Fitting a nanobody to Gp42 of Mycobacterium avium

The site on Gp42, a protein from Mycobacterium avium, poses a problem of mixed chemistry. Methionine, leucine, proline and aromatic side chains lie on helices and loops beside acidic and basic ones. A partner must cover the oily groups while compensating any charges it takes out of water. The binder here is a nanobody of 119 residues.

Target sequence: MCRPTLCWNADNVAMLMEFRDIRNRAALAKAINWPRTTVYRSFNEDWSGRVRMEVLVAMSVTFDVPIGWLVLDPQER

Starting nanobody: EVQLQESGGGLVQAGGSLRLSCAASGRIFGVVYMGWFRQAPGKEREFVAEIRWRDGSTYYADSVKGRFTISRDNAKNTVYLQMNSLKPEDTAVYYCAALDLFSEDGSYWGQGTQVTVSS

Folding the sequences together gives this model.
């Protein structure tokens, strides 16, 4: 079964990372308490990539932002 | 849209203090974080301090911890940066910034205010 892949809103994520003083994916992994390998599979270096649900939830909880703000809306982009 | 206006910058001797203000106006209901960044000539812009709008919790860059205090006045939609024990390396243009859920660009930035610390 094929279905659309949910992708990160790279611009919004990059802005959030700047505000939280998070310089790279390794630092993000520490901040959200997930293994580097999990984060690297979800994020490219430019904060684009395919959303993994565990990473999405952790980012929303850790950074107090809605999950919808972190992702590209498939109907709009 | 949100408009940010910084004030309070200036020239001060090392060891002195300054208080920066950032007044926010317009549609602020989507703001999640407000904070301060700074940029010295020839250097990248760096994070200084932030306050989370929902609960007022604060976070500081290591270089300013214990010397700078961020606070807010919700009635005036204003964020303050109290800068104590200033050092020449604190010399920079200080920018107020807000992370906003409804901005097309994700954030709003002030024009900047110059802080110069003489030895």

Every structure and every verdict on binding below comes from computation, not from experiment. Residues are numbered sequentially along each chain, not by an antibody convention.

In the starting model, the binder's CDR3 lies against target M15, L16, F19, P66 and W69. Binder Y33, in CDR1, hydrogen-bonds to target R20 and the backbone of F63, while CDR2 forms salt bridges with target R20 and D64. The framework meets target E18, F19 and D21. Each step makes one change to the best design so far and is judged against that design.

Step 1. L99N puts a polar amide in place of a CDR3 leucine that rests against target M15, L16, F19 and W69. In the prediction, the change appears to impair binding severely. No reliable pose emerges for the variant. Asparagine is shorter than leucine and needs hydrogen-bond partners, which these largely oily neighbours probably cannot supply. Leucine stays.

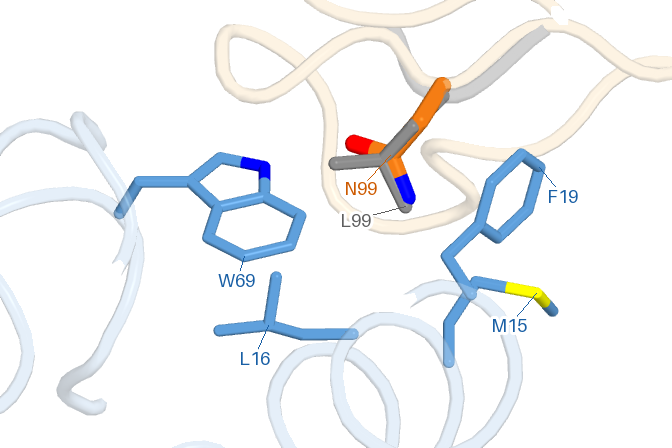
L99N, overlaid on the earlier pose beside target M15, L16, F19 and W69, with the old side chain gray, the new one orange and target residues blue. These views use one predicted model apiece and draw its polar contacts as dashes; the description keeps to bonds found in a majority of the models.

Step 2. A97I enlarges a CDR3 alanine whose methyl group touches target F19. Against the best design so far, the computed result is far worse. The variant cannot be placed on the target with confidence. A branched side chain may crowd the space beside the aromatic ring, and the change is dropped.

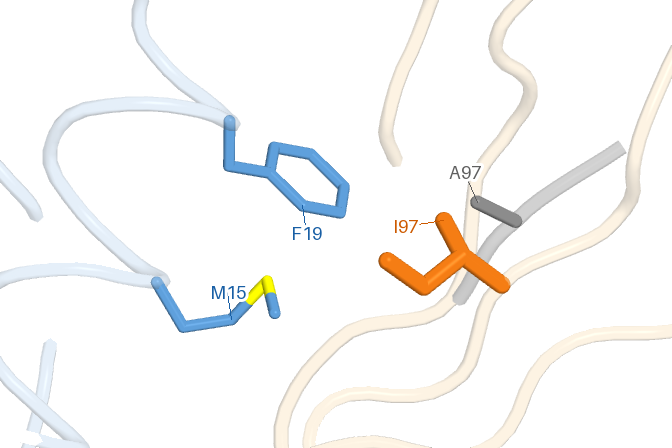
A97I with target M15 and F19.

Step 3. S107A removes the hydroxyl from a CDR3 serine that lies against target M15 and F19. Predicted affinity turns out much higher. Alanine keeps the same partners, and binder Y33 now reaches F19 as well. The likely explanation is that a hydroxyl is costly to bury against methionine and phenylalanine, whereas a methyl group suits them without adding bulk. S107A is carried forward.

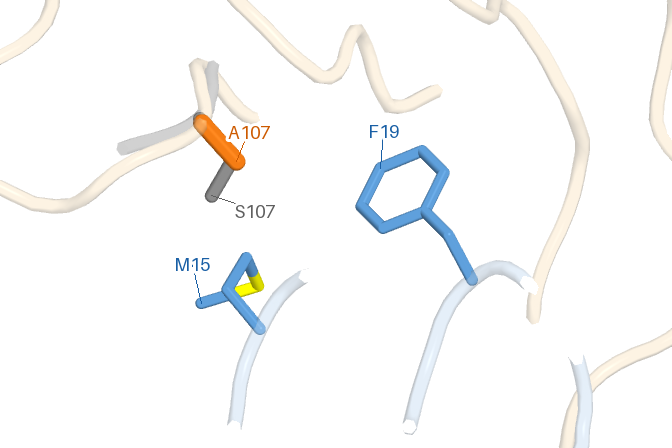
S107A with target M15 and F19.

Step 4. L99F offers an aromatic ring where the binder's leucine meets target M15, L16, F19 and W69. With this change, the complex is expected to form far less readily. Phenylalanine touches the same residues, and binder L101 gains a contact with target V65 and a backbone hydrogen bond to W69. However, binder F37 loses target E18, and binder A107 loses M15. The larger ring seems to shift its neighbours, suggesting that shape matters here as well as oiliness. Leucine is retained.

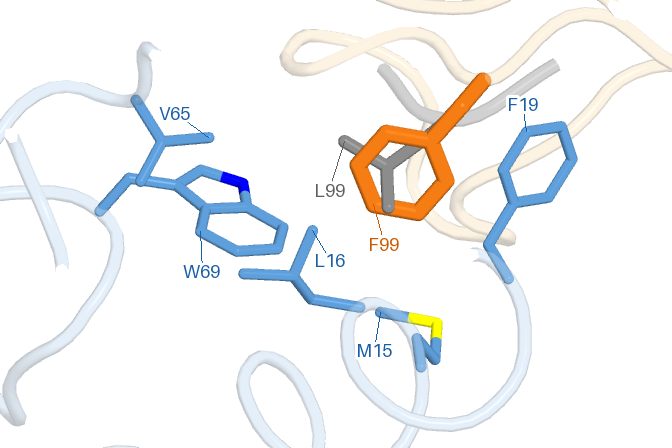
L99F with target M15, L16, F19, V65 and W69.

Step 5. L101P introduces proline in place of a CDR3 leucine that contacts target P66 and W69. So modelled, the binder plausibly binds about as well as before. Proline keeps those partners and adds V65. Binder V32, Y33 and F102 pick up target D64, F63 and P66, respectively, while Y33 lets go of target F19 and binder L99 of target L16. Gains and losses may simply cancel, and the change is not adopted.

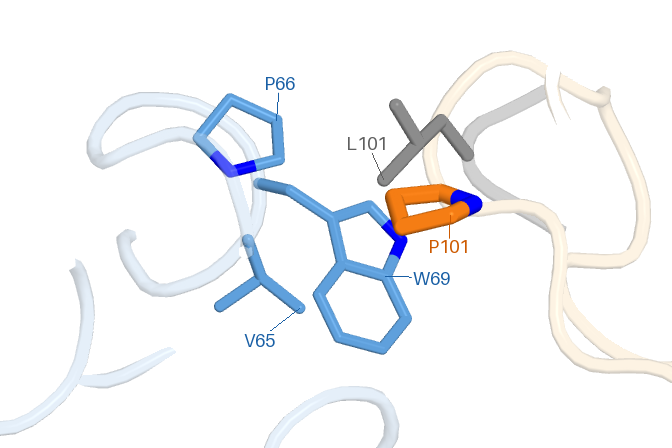
L101P with target V65, P66 and W69.

Step 6. A107L enlarges the binder's alanine next to target M15 and F19. The change appears to weaken predicted binding greatly. Leucine touches both residues, but binder L99 loses M15. New contacts elsewhere, from binder E50 to target F19, R52 to the T62 backbone and L101 to V65, do not make up the difference. Position 107 probably has room for only a small apolar group, so alanine remains.

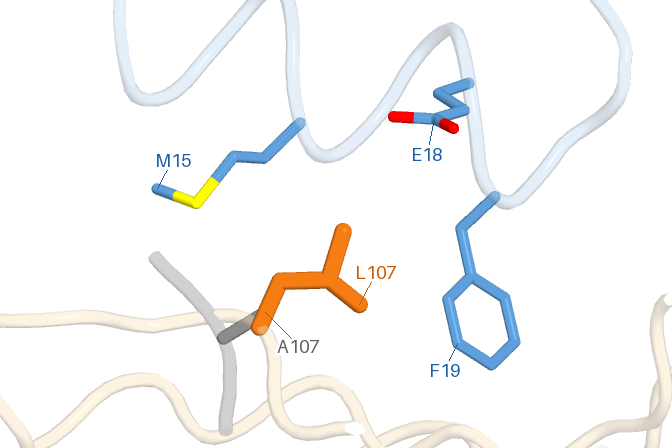
A107L with target M15, E18 and F19.

Step 7. R54H replaces a CDR2 arginine that forms a salt bridge with target D64. The computed comparison comes out worse. Histidine only grazes the aspartate. Being shorter and mostly uncharged at neutral pH, it presumably cannot sustain the ion pair. Arginine is kept.

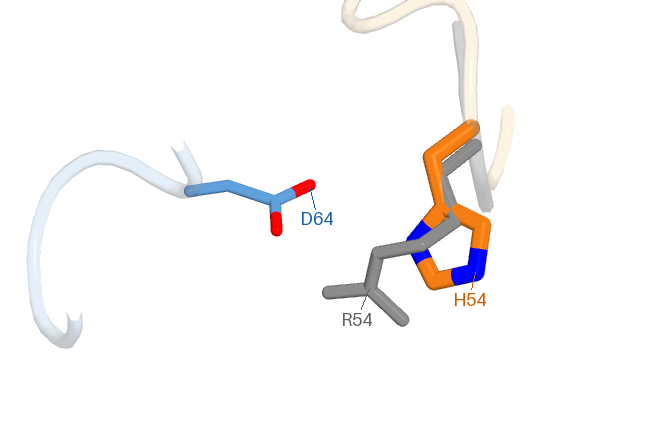
R54H with target D64.

Step 8. E50V exchanges a CDR2 glutamate, which lies against target R20 and forms a salt bridge with it, for valine. Affinity is predicted to be higher. The salt bridge disappears, valine touches target F19, and binder R52 gains a hydrogen bond to the backbone of target T62. An ion pair must repay the cost of stripping water from its charges, and this one, close to an aromatic ring, may not have done so. E50V joins S107A in the best design so far.

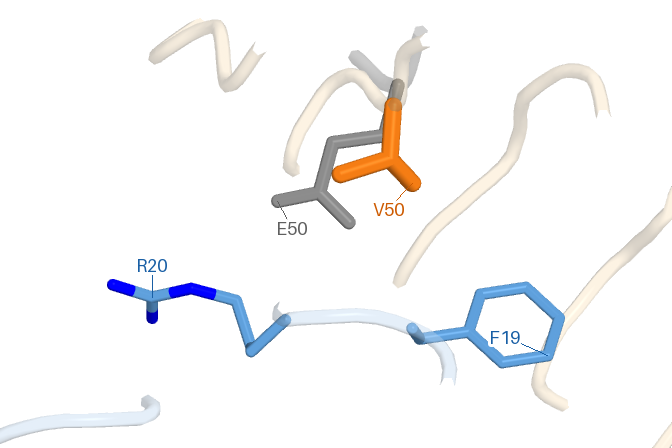
E50V with target F19 and R20.

Step 9. A97M places a long, flexible side chain where the binder's alanine meets target F19. The modelled complex forms much less readily. Methionine makes no lasting contact with the target. As with isoleucine, the added volume probably does not fit, and flexibility seems to be no remedy. Alanine stays.

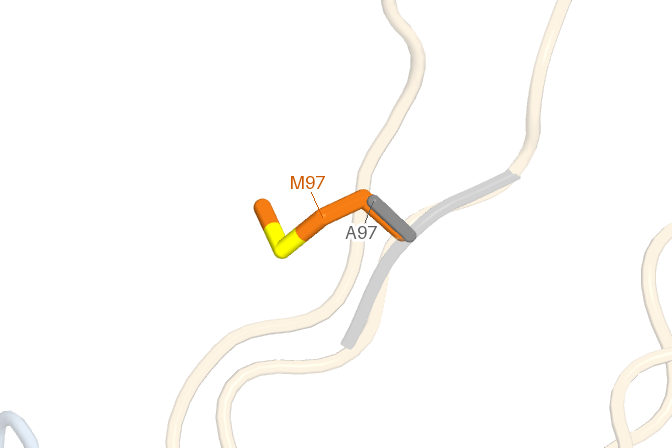
A97M, with the earlier binder overlaid on the new pose and no target residue near enough to be drawn.

Step 10. A107W sets an indole ring in place of the binder's methyl group beside target M15 and F19. With it in place, the binder is expected to bind far more weakly. The model finds no dependable arrangement of the two proteins. Together with the leucine result, this points to a tight limit on size, and the change is discarded.

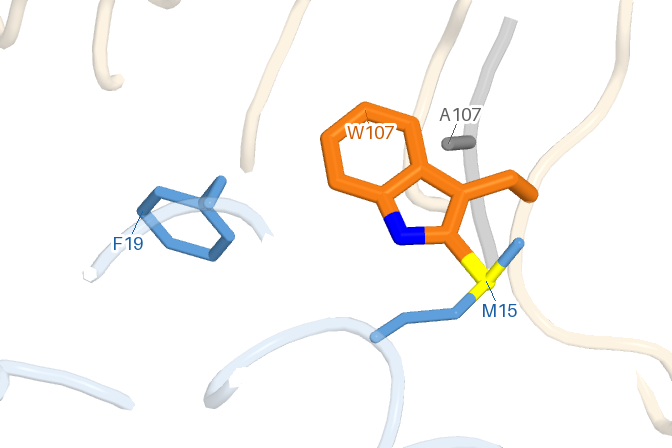
A107W with target M15 and F19.

Step 11. R52E reverses the charge of a CDR2 arginine that hydrogen-bonds to the backbone of target T62, touches D64 and sits near the like-charged R20. The change appears to have little effect on predicted binding. Glutamate loses the hydrogen bond and still touches D64, which is now the like charge. With target charges of both signs nearby, one repulsion may merely be traded for another. Arginine remains.

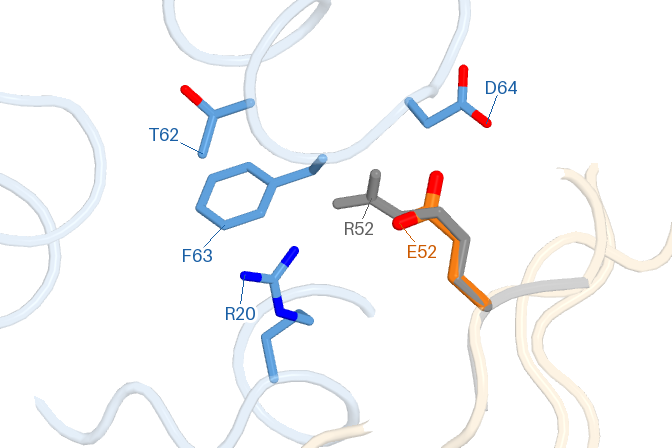
R52E with target R20, T62, F63 and D64.

Step 12. V32P puts proline into CDR1, where valine only brushes target D64 and V65. The variant is computed to be far worse than the best design so far. It yields no trustworthy pose. The valine's faint contacts do not explain so large a loss. Proline may instead distort the backbone next to binder Y33, which hydrogen-bonds to the target. Valine is retained.

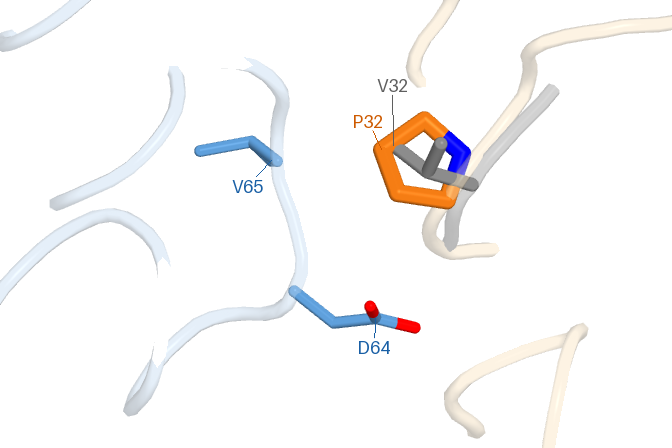
V32P, overlaid on the earlier pose, with target D64 and V65.

Step 13. L101E brings a negative charge to CDR3, where leucine now lies against target P66 and W69 and makes a backbone hydrogen bond to W69. Predicted affinity turns out lower. Glutamate keeps P66 but loses both interactions with W69. A carboxylate is probably a poor cover for these apolar rings, and the change is set aside.

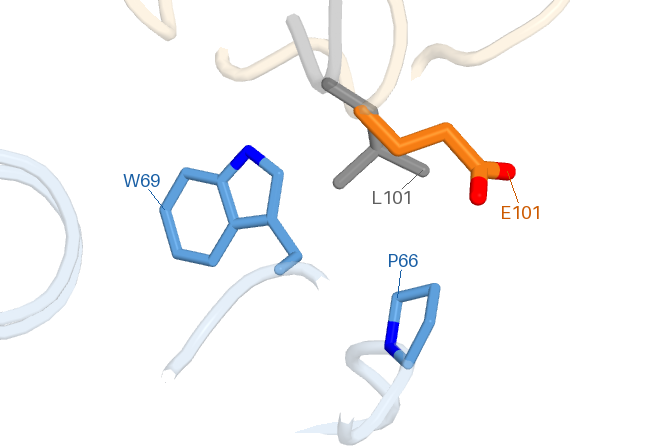
L101E with target P66 and W69.

Step 14. L101P is tried again, now alongside V50, replacing the same leucine at target P66 and W69. This time the complex is predicted to form more readily. Proline contacts V65, P66 and W69, without the backbone hydrogen bond, and binder F102 gains P66. Binder Y33 and V50 lose target F19, and binder L99 loses target L16. A compact apolar ring may suit this surface and steady the loop. Only E50V distinguishes this background from that of step 5, though the contacts do not show why it should matter. L101P is carried forward.

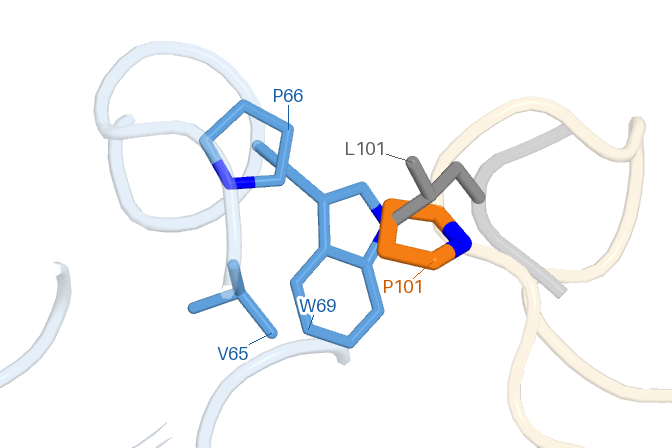
L101P with target V65, P66 and W69.

Step 15. L99I substitutes an isomer for the binder's leucine, which now touches target M15, F19 and W69. By the model's account, the binder plausibly binds much worse. No convincing pose is found. Isoleucine has the same volume but branches nearer the backbone, so the site, or the loop itself, seems to depend on leucine's particular shape. Leucine stays.

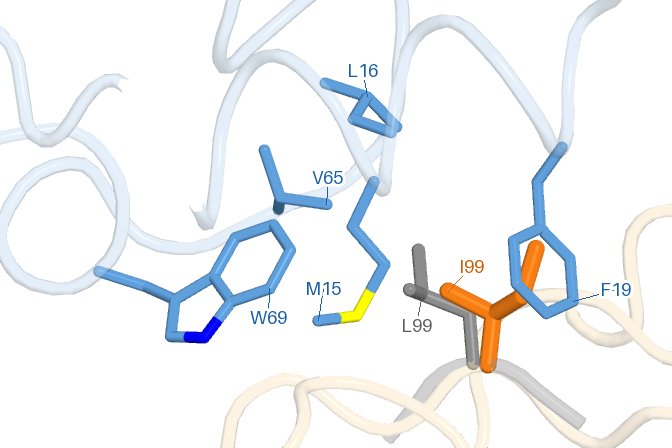
L99I, overlaid on the earlier pose, with target M15, L16, F19, V65 and W69.

Step 16. A97I is repeated in the present background, where the binder's alanine still touches target F19. The change appears to impair modelled binding, though less sharply than in step 2. Isoleucine now takes up a position against F19 but finds no additional partner. Crowding remains the likely cause, and alanine is kept.

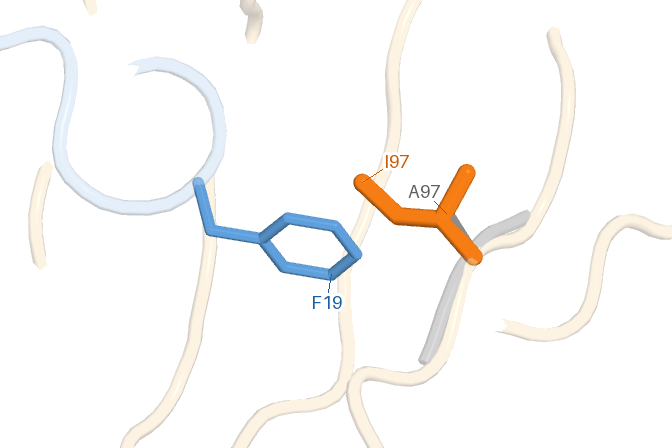
A97I with target F19.

The best design overall carries E50V, L101P and S107A. It is predicted to bind far better than the starting nanobody, and its interface is modelled with confidence.

Final nanobody: EVQLQESGGGLVQAGGSLRLSCAASGRIFGVVYMGWFRQAPGKEREFVAVIRWRDGSTYYADSVKGRFTISRDNAKNTVYLQMNSLKPEDTAVYYCAALDPFSEDGAYWGQGTQVTVSS

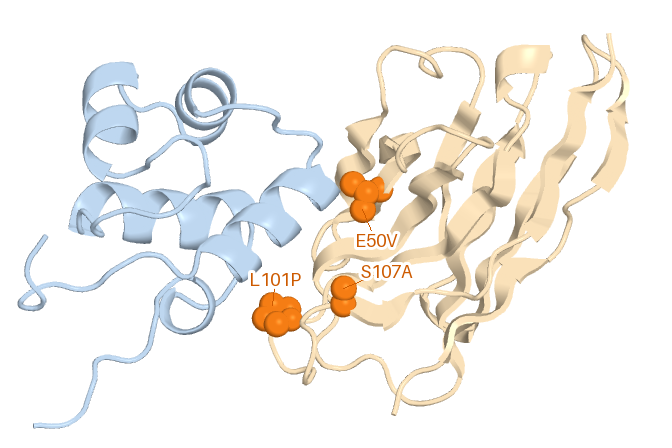
The whole final complex, with the target pale blue, the binder pale orange and the side chains that differ from the start as orange spheres.

The predictions favor a close apolar fit around target F19, which in the final model is surrounded by binder F37, F47, A97, L99, A107 and W109. Position 99, which also meets target M15 and W69, calls for leucine in preference to a polar, aromatic or differently branched residue. Positions 97 and 107 do best with alanine. Larger side chains are disfavored at both, as is serine at 107. At position 101, facing target V65, P66 and W69, the models prefer an apolar residue to glutamate, with proline ahead of leucine once valine occupies position 50.

Among the polar contacts, the predictions favor arginine at binder position 54 to pair with target D64, but valine over the salt-bridging glutamate at 50. Position 52 accepts either charge. Binder Y33 keeps its hydrogen bonds to target R20 and the F63 backbone, although no step tests it, and proline at the adjacent position 32 is best avoided. Above all, the models favor keeping added bulk and polar groups away from the target's F19.